The target was transketolase from Pseudomonas, and the sequence used may represent a single domain of the enzyme. The binding site comprised a helix near the C-terminus of that sequence and the loops beside it.

Target sequence: MDIDSQRAHWLKPTSQETGVIIISNASLPSYLIETLHSEISDWEQVAYLVIKQSSQLEEEWLHAESQAFSAQKPSSCEADGLLSSIPKTCHLLDVEAGDRARLSWLGSVCGHKLHFFELEQFEEQAPSKASMDVQVEEILAATRHLVKRYLQDHFMSPS

Starting minibinder, 65 residues: SLAEEAKRIVESVLNDPDFEPKPEFRRMLLRLLRKAQKNRSYDLTAIYFEVIQELVQQEREAQAQ

In silico complex, binder last:
């Protein structure tokens, strides 16, 4: 793990109450990211992780996985460092435009259930705020669904 | 409001002389009710309300068995 590298960062960090982590690529329109962040800012069950260098992060993870088969020592990577302390009951909500495979591997890093949300493709020019507002509402609907599932599991599960 | 409906459900359970929930269940219901009453998000209040309804239904079914 390179402590000077910032391949991902928390717009809203996790807490003891976190049950859903929204994950998105930093390349999404900044208005969409900022609006989504603002909308979930007071939701104690929701955190938000932004991935800046997804290819590099994934390549490091794949290398660490391959070393686990041949190495006497455990391998580490930044992706494991981001997720390993998070309870397995926490859901990941992967929000992606067009390339849904680029972040889905995060569900394999520490075993968290990953849910995919595919954004509508935007025109090459900047999308309208109205279009982004509609998509934020759809992301929030998915987030509400997962928060309810988390609360049901957290409060209704034995032990 | 949904918060008031949640309060009515919780109070009906806690005041029912034939319903003897464990202390942990009582604490859980009260914690959820406080969260439903304190937050400013209608959506989150609705989620807490739905979870409270389901918890109470589950517990009543468990005790009736």
């Amino acid at each position: 793990m390179d402590i000077d590298s910032q391949r991902a960062h928390w717009l809203k960090p996790t807490s003891q109450e976190t049950g859903v982590i929204i994950i998105s690529n930093a390349s999404l329109p900044s208005y969409l990211i900022e609006t989504l962040h603002s909308e979930i800012s007071d939701w104690e069950q929701v955190a938000y992780l932004v991935i800046k260098q997804s290819s590099q992060l994934e390549e490091e993870w794949l290398h660490a996985e391959s070393q686990a088969f041949s190495a006497q020592k455990p391998s580490s990577c930044e992706a494991d460092g981001l997720l390993s302390s998070i309870p397995k009951t926490c859901h990941l909500l992967d929000v992606e435009a067009g390339d849904r495979a680029r972040l889905s591997w995060l569900g394999s890093v520490c075993g968290h259930k990953l849910h995919f949300f595919e954004l509508e493709q935007f025109e090459e020019q900047a999308p309208s705020k109205a279009s982004m507002d509609v998509q934020v509402e759809e992301i929030l609907a998915a987030t509400r669904h997962l928060v309810k599932r988390y609360l049901q599991d957290h409060f209704m599960s034995p032990s | 409001s949904l918060a008031e409906e949640a309060k009515r459900i919780v109070e009906s359970v806690l005041n029912d002389p034939d319903f003897e929930p464990k202390p942990e269940f009582r604490r859980m219901l009260l914690r959820l009710l406080r969260k439903a009453q304190k937050n400013r998000s209608y959506d989150l209040t609705a989620i807490y309300f739905e979870v409270i309804q389901e918890l109470v239904q589950q517990e009543r079914e468990a005790q009736a068995q």

All structures were computed models, and all effects on binding were predictions from scoring their interfaces, not measurements.

At the start, binder helix 3 ran along the target helix from R144 to M156 and also reached target loop residues W43, E44 and Q45. Binder helix 2 covered target F155 and formed salt bridges with target E17 and E44. Each step mutated the best design so far, called the reference, and was compared with it.

## Step 1: S41E+Y48T

S41E+Y48T was expected to reduce affinity, and the starting design remained the reference. Binder Y48, in helix 3, had hydrogen-bonded to target E44 and Q45 and rested against L151, while binder loop residue S41 only grazed target W43. The variant could not be placed reliably. Threonine probably lacked the reach of tyrosine, but the two mutations were not separated.

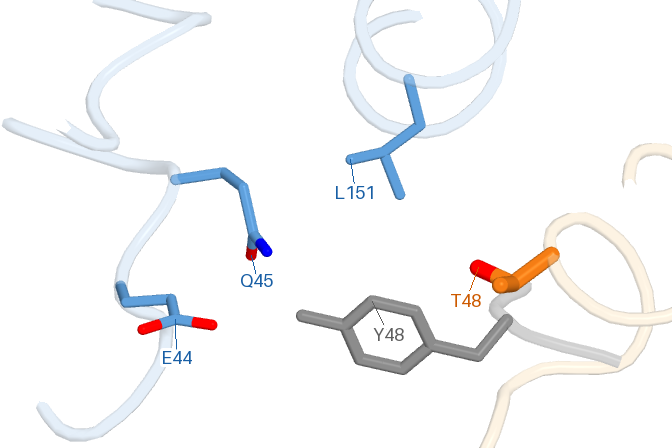
Y48T near target E44, Q45 and L151, with the variant laid onto the earlier pose (old side chain gray, new one orange, target residues blue). These views use one predicted model apiece and draw its polar contacts as dashes; only those that persist from model to model count as bonds in the text.

## Step 2: L44M

L44M was expected to enhance affinity greatly and was carried forward. In binder helix 3, leucine had made only marginal contact with target Q45 and V147, whereas methionine packed against both and against W43. Its flexible, unbranched side chain probably fitted better between the target's loop and helix.

Elsewhere, binder K35 switched its salt bridge from target E44 to E17 and met target F155, and binder N39 gained a hydrogen bond to target Q45. Binder R31 lost its salt bridge to target E17, and binder I47 left target W43.

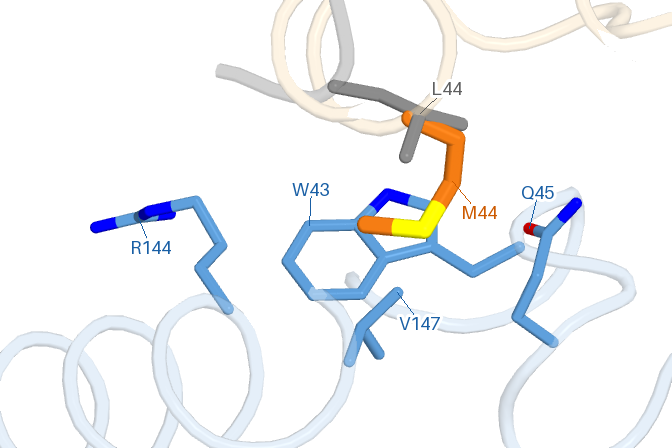
L44M with target W43, Q45, R144 and V147.

## Step 3: N39H+M44A

N39H+M44A was far inferior by the score and was discarded. Binder loop residue N39 had hydrogen-bonded to target Q45, and binder M44 had nestled among target W43, Q45 and V147. The variant gave no dependable pose. Alanine would be too small to fill the methionine's space, although the histidine may also have contributed.

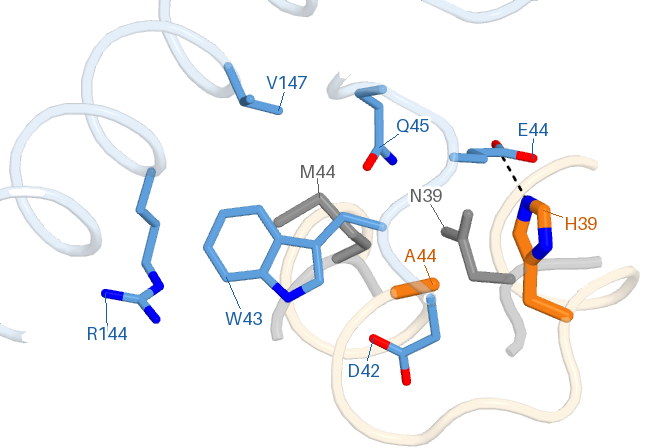
M44A and N39H with target D42, W43, E44, Q45, R144 and V147.

## Step 4: R40N

R40N left predicted affinity about the same, so the reference stood. In the binder loop, arginine had brushed target D42 and E44, and asparagine brushed only D42. Despite these acidic neighbors, the positive charge appeared to contribute little.

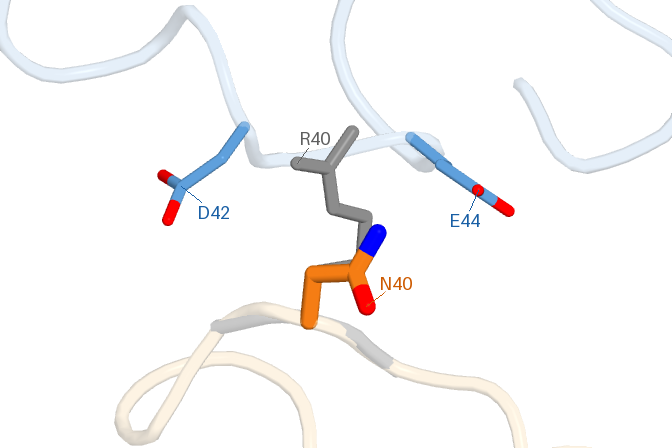
R40N beside target D42 and E44.

## Step 5: E54R

E54R was expected to hurt severely and was not kept. Binder E54, in helix 3, had formed a salt bridge with target K148, a hydrogen bond with Q152 and a packing contact with M156. Arginine found no stable partner, and the binder adopted a different pose. Placing a positive charge beside the target lysine plausibly turned attraction into repulsion.

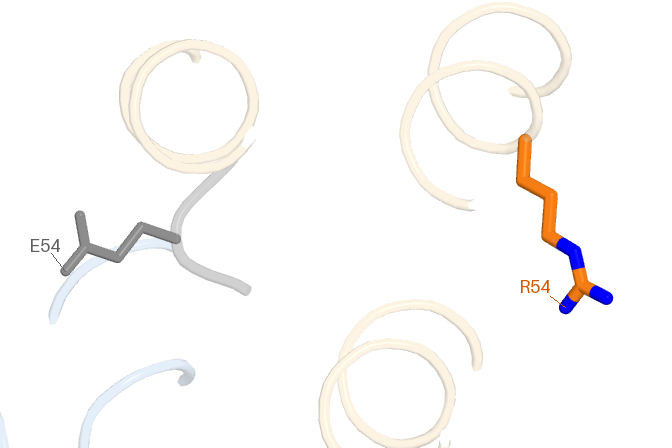
E54R with the old binder laid onto the new pose and no target residue near enough to draw.

## Step 6: L32P+R40A

With L32P+R40A, the design was inferior by the score, and neither mutation was retained. Binder position 32, in helix 2, still contacted target F155, and loop position 40 still lay loosely against target D42. Binder M28 lost target F155 and binder E54 lost target M156, while binder R31 and Y48 gained packing with target F155 and R31 hydrogen-bonded to target H154. Proline may have distorted the helix, a likelier cause given the tolerance of R40N, but it was not tested alone.

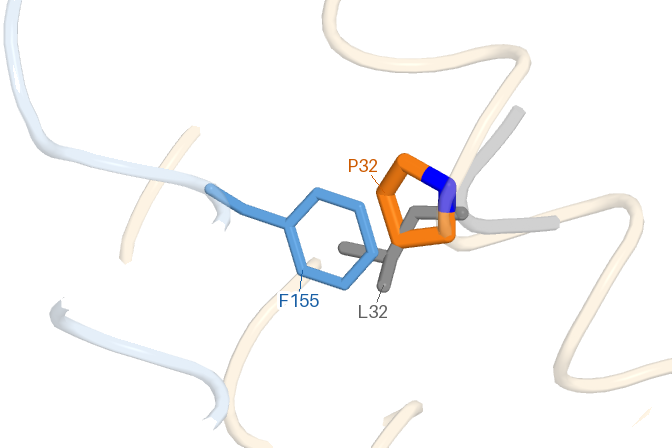
L32P next to target F155.

## Step 7: E54D

E54D was expected to neither help nor hurt, leaving the reference in place. The shorter aspartate in helix 3 kept the salt bridge to target K148 and the contact with M156 but gave up the hydrogen bond to Q152. Binder R31 also settled against target F155. The negative charge therefore seemed more important than the hydrogen bond.

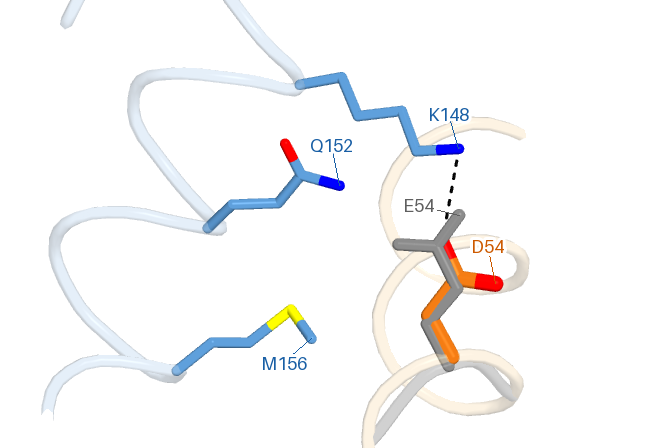
E54D with target K148, Q152 and M156.

## Step 8: L32E

By the score, L32E was comparable to the reference and was not adopted. Glutamate in helix 2 lay against target F155 as leucine had, presumably through its methylene groups. Binder F25 and M28 gained contact with target M156, and binder R31 hydrogen-bonded to the target F155 backbone. These gains may have offset the lost links from binder K35, Y48 and E54 to target F155, Q45 (a hydrogen bond) and M156, respectively.

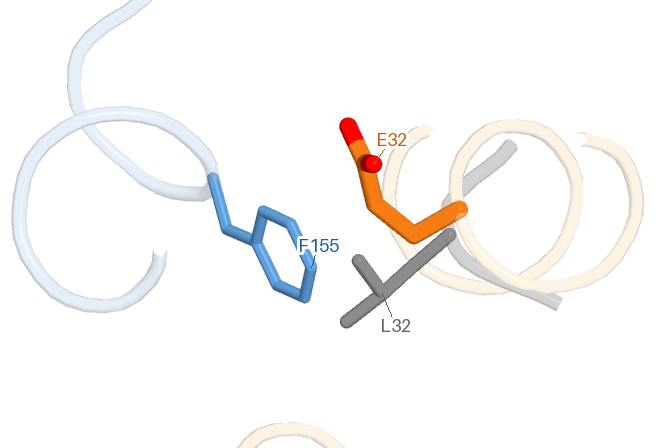
L32E next to target F155.

## Step 9: R40M

R40M made no appreciable difference to predicted affinity and was set aside. Methionine in the binder loop only skimmed target D42, where arginine had skimmed both D42 and E44. A nonpolar side chain thus served about as well as a polar or charged one, consistent with a peripheral position.

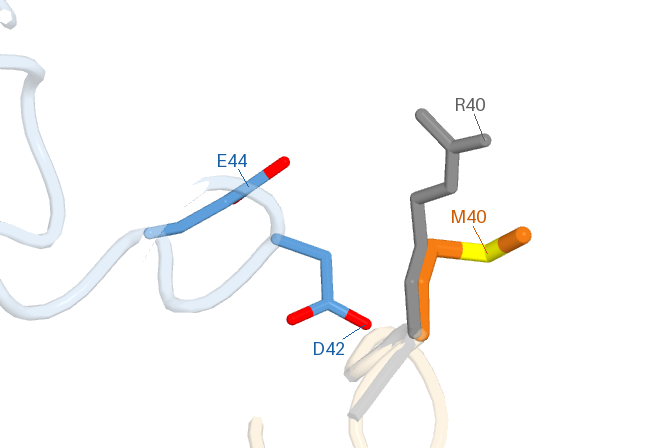
R40M beside target D42 and E44.

## Step 10: D43E+E54N

The pair D43E+E54N was expected to reduce affinity and was dropped. In helix 3, binder D43 had packed against target W43 and R144 and formed a salt bridge with the latter, while binder E54 had engaged target K148, Q152 and M156. Neither replacement held a persistent contact, and the pose changed. Lengthening one acid and neutralizing the other may have loosened two electrostatic anchors, though their separate effects were unknown.

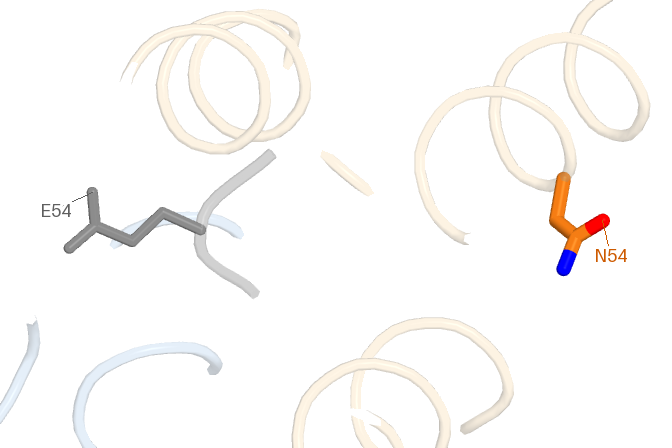
E54N with the old binder laid onto the new pose and no target residue within drawing range.

## Step 11: N39R

For N39R, a large reduction in affinity was expected, and the reference was retained. This binder loop position exchanged its hydrogen bond to target Q45 for packing and a salt bridge with target E44. Meanwhile, binder M44 lost its packing against target Q45 and V147, as did binder Y48 against target Q45. The new ion pair apparently came at the expense of more valuable packing nearby.

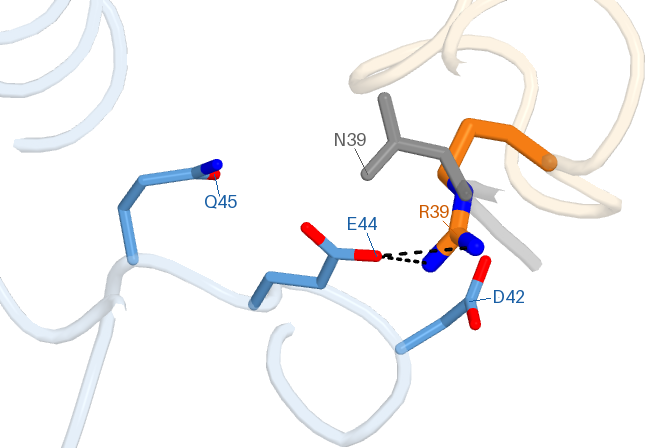
N39R with target D42, E44 and Q45.

## Step 12: R31E

R31E was expected to help, and it joined L44M in the reference. Arginine in binder helix 2 had scarcely reached target F155, whereas glutamate packed against it. No salt bridge appeared, so the benefit may have reflected a closer fit to the aromatic residue or less repulsion within the binder's strongly basic helix 2.

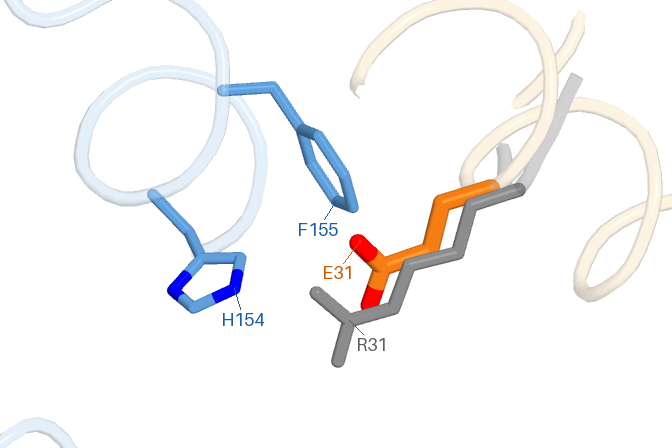
R31E with target H154 and F155.

## Step 13: L55F

L55F was roughly level with the reference by the score and was not carried forward. Leucine in helix 3 had contacted target M156, and phenylalanine reached both F155 and M156. However, binder E54 and Q58 lost their packing against target M156, suggesting that the larger ring merely redistributed contact.

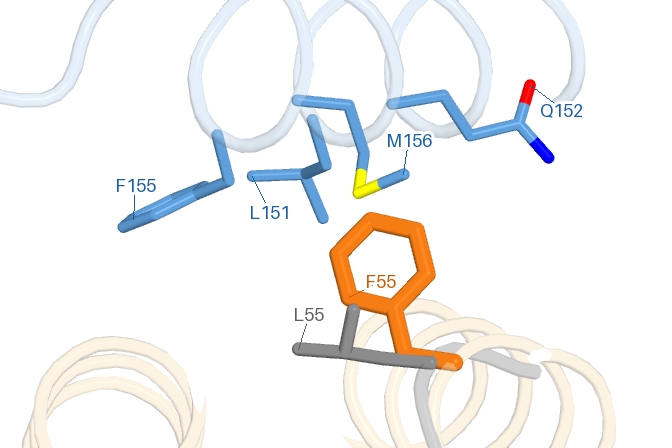
L55F with target L151, Q152, F155 and M156.

## Step 14: I9F+M28R

I9F+M28R was superior by the score, and both mutations entered the reference. Binder position 9, in helix 1, had no lasting target contact before or after. In helix 2, arginine preserved methionine's packing against target F155 and added hydrogen bonds to the backbone of target F155 and S157. Binder V51 also gained contact with target M156. Arginine's long stem and hydrogen-bond donors plausibly suited the free carbonyls at the end of the target helix, but an indirect effect of I9F could not be excluded.

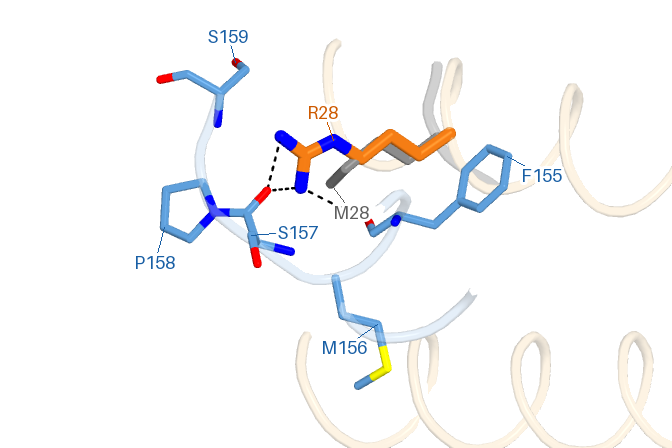
M28R with target F155, M156, S157, P158 and S159.

## Step 15: F25V+N39Q

F25V+N39Q was expected to leave affinity essentially unchanged, and the reference stayed. Binder position 25, in helix 2, made no consistent target contact with either side chain. In the loop, glutamine preserved the hydrogen bond to target Q45, although binder Y48 lost its packing against that residue. One amide appeared able to stand in for the other.

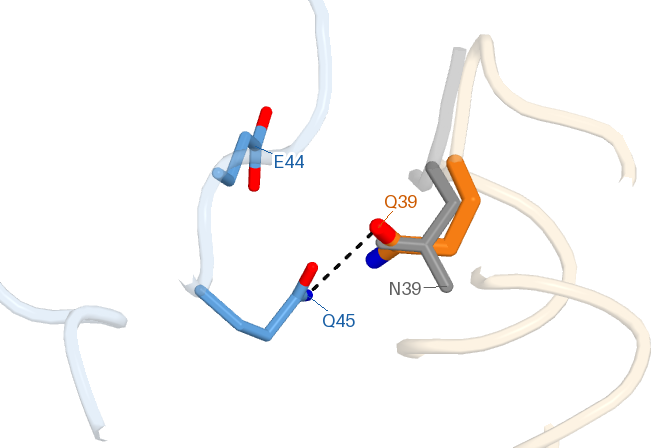
N39Q beside target E44 and Q45.

## Step 16: L14F

The score placed L14F about even with the reference, so it was not retained. Neither leucine nor phenylalanine at this helix 1 position engaged the target steadily, which probably explained the indifference. Binder R28 gained a hydrogen bond to target S159 without evident benefit.

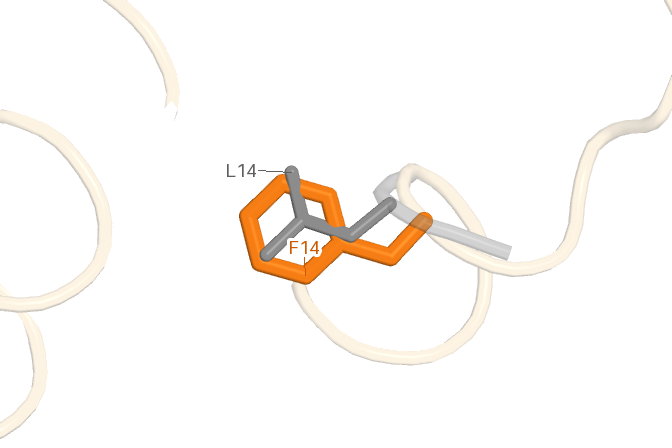
L14F, with no target residue close enough to be shown.

## Step 17: K35Y+M44W

Together, K35Y+M44W were expected to hurt and were rejected. In helix 2, tyrosine replaced lysine's salt bridge to target E17 with a hydrogen bond, kept contact with F155 and added packing against E17 and E44. In helix 3, tryptophan retained target W43 but traded Q45 and V147 for I40, V46 and R144. Binder S41 lost its contacts with target D42 and W43, and binder D43 also left target W43. The indole may have been too bulky for the methionine's niche, but the lost salt bridge could also have mattered.

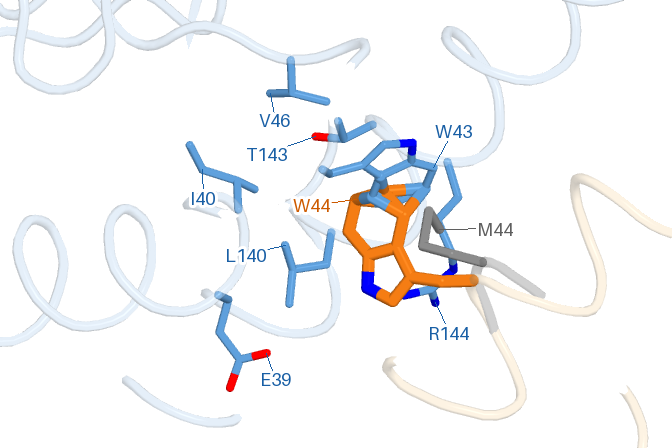
M44W among target E39, I40, W43, V46, L140, T143 and R144, with the old binder laid onto the new pose.

## Step 18: N39L

N39L was about neutral by the score and did not replace the reference. Leucine in the binder loop could not form asparagine's hydrogen bond to target Q45 and made only glancing contact with target E44 and Q45. That bond thus seemed dispensable, suggesting that N39R had suffered mainly from disturbed packing around it.

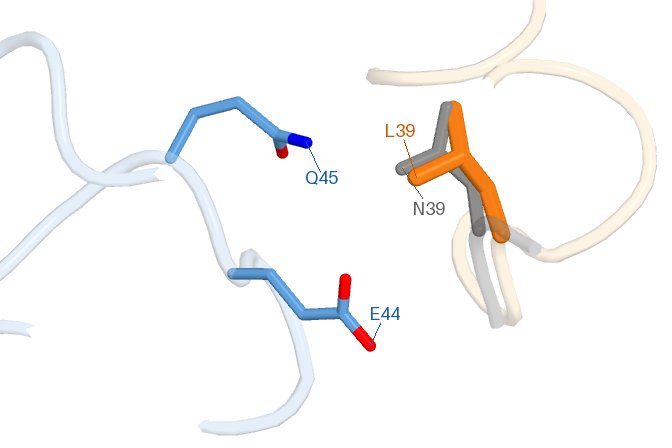
N39L beside target E44 and Q45.

## The best design and the target's preferences

The best design carried I9F+M28R+R31E+L44M. It was far superior to the start by the score, and its interface was predicted with confidence.

Final sequence: SLAEEAKRFVESVLNDPDFEPKPEFRRRLLELLRKAQKNRSYDMTAIYFEVIQELVQQEREAQAQ

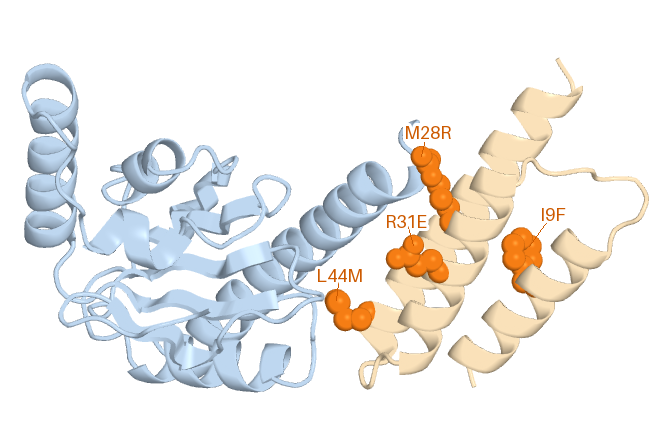
The final complex, with the target pale blue, the binder pale orange and the side chains that differ from the start as orange spheres.

The predictions favored a largely nonpolar center on binder helix 3. Methionine at position 44, lodged among target W43, Q45 and V147, gave the largest predicted gain. Binder I47, Y48, V51 and L55 continued the packing along the target helix, with Y48 also hydrogen-bonding to target Q45. Acidic side chains flanked this center: binder D43 paired with target R144, and binder E50 and E54 with target K148. Either glutamate or aspartate served at position 54.

On helix 2, the predictions favored side chains that could lie against target F155, even charged ones. These were glutamate at binder position 31, leucine or glutamate at 32, and lysine at 35, which also paired with target E17. Arginine at 28 added hydrogen bonds to the target backbone, though it was tested only alongside I9F. Binder positions 14, 25, 40 and 55 tolerated substitution without predicted gain, and position 39 accepted glutamine or leucine.

The predictions argued most clearly against arginine at binder positions 39 and 54. On the weaker evidence of paired mutations, they also disfavored alanine or tryptophan at 44, threonine at 48, proline in helix 2, and altering the acids at 43 and 54 together.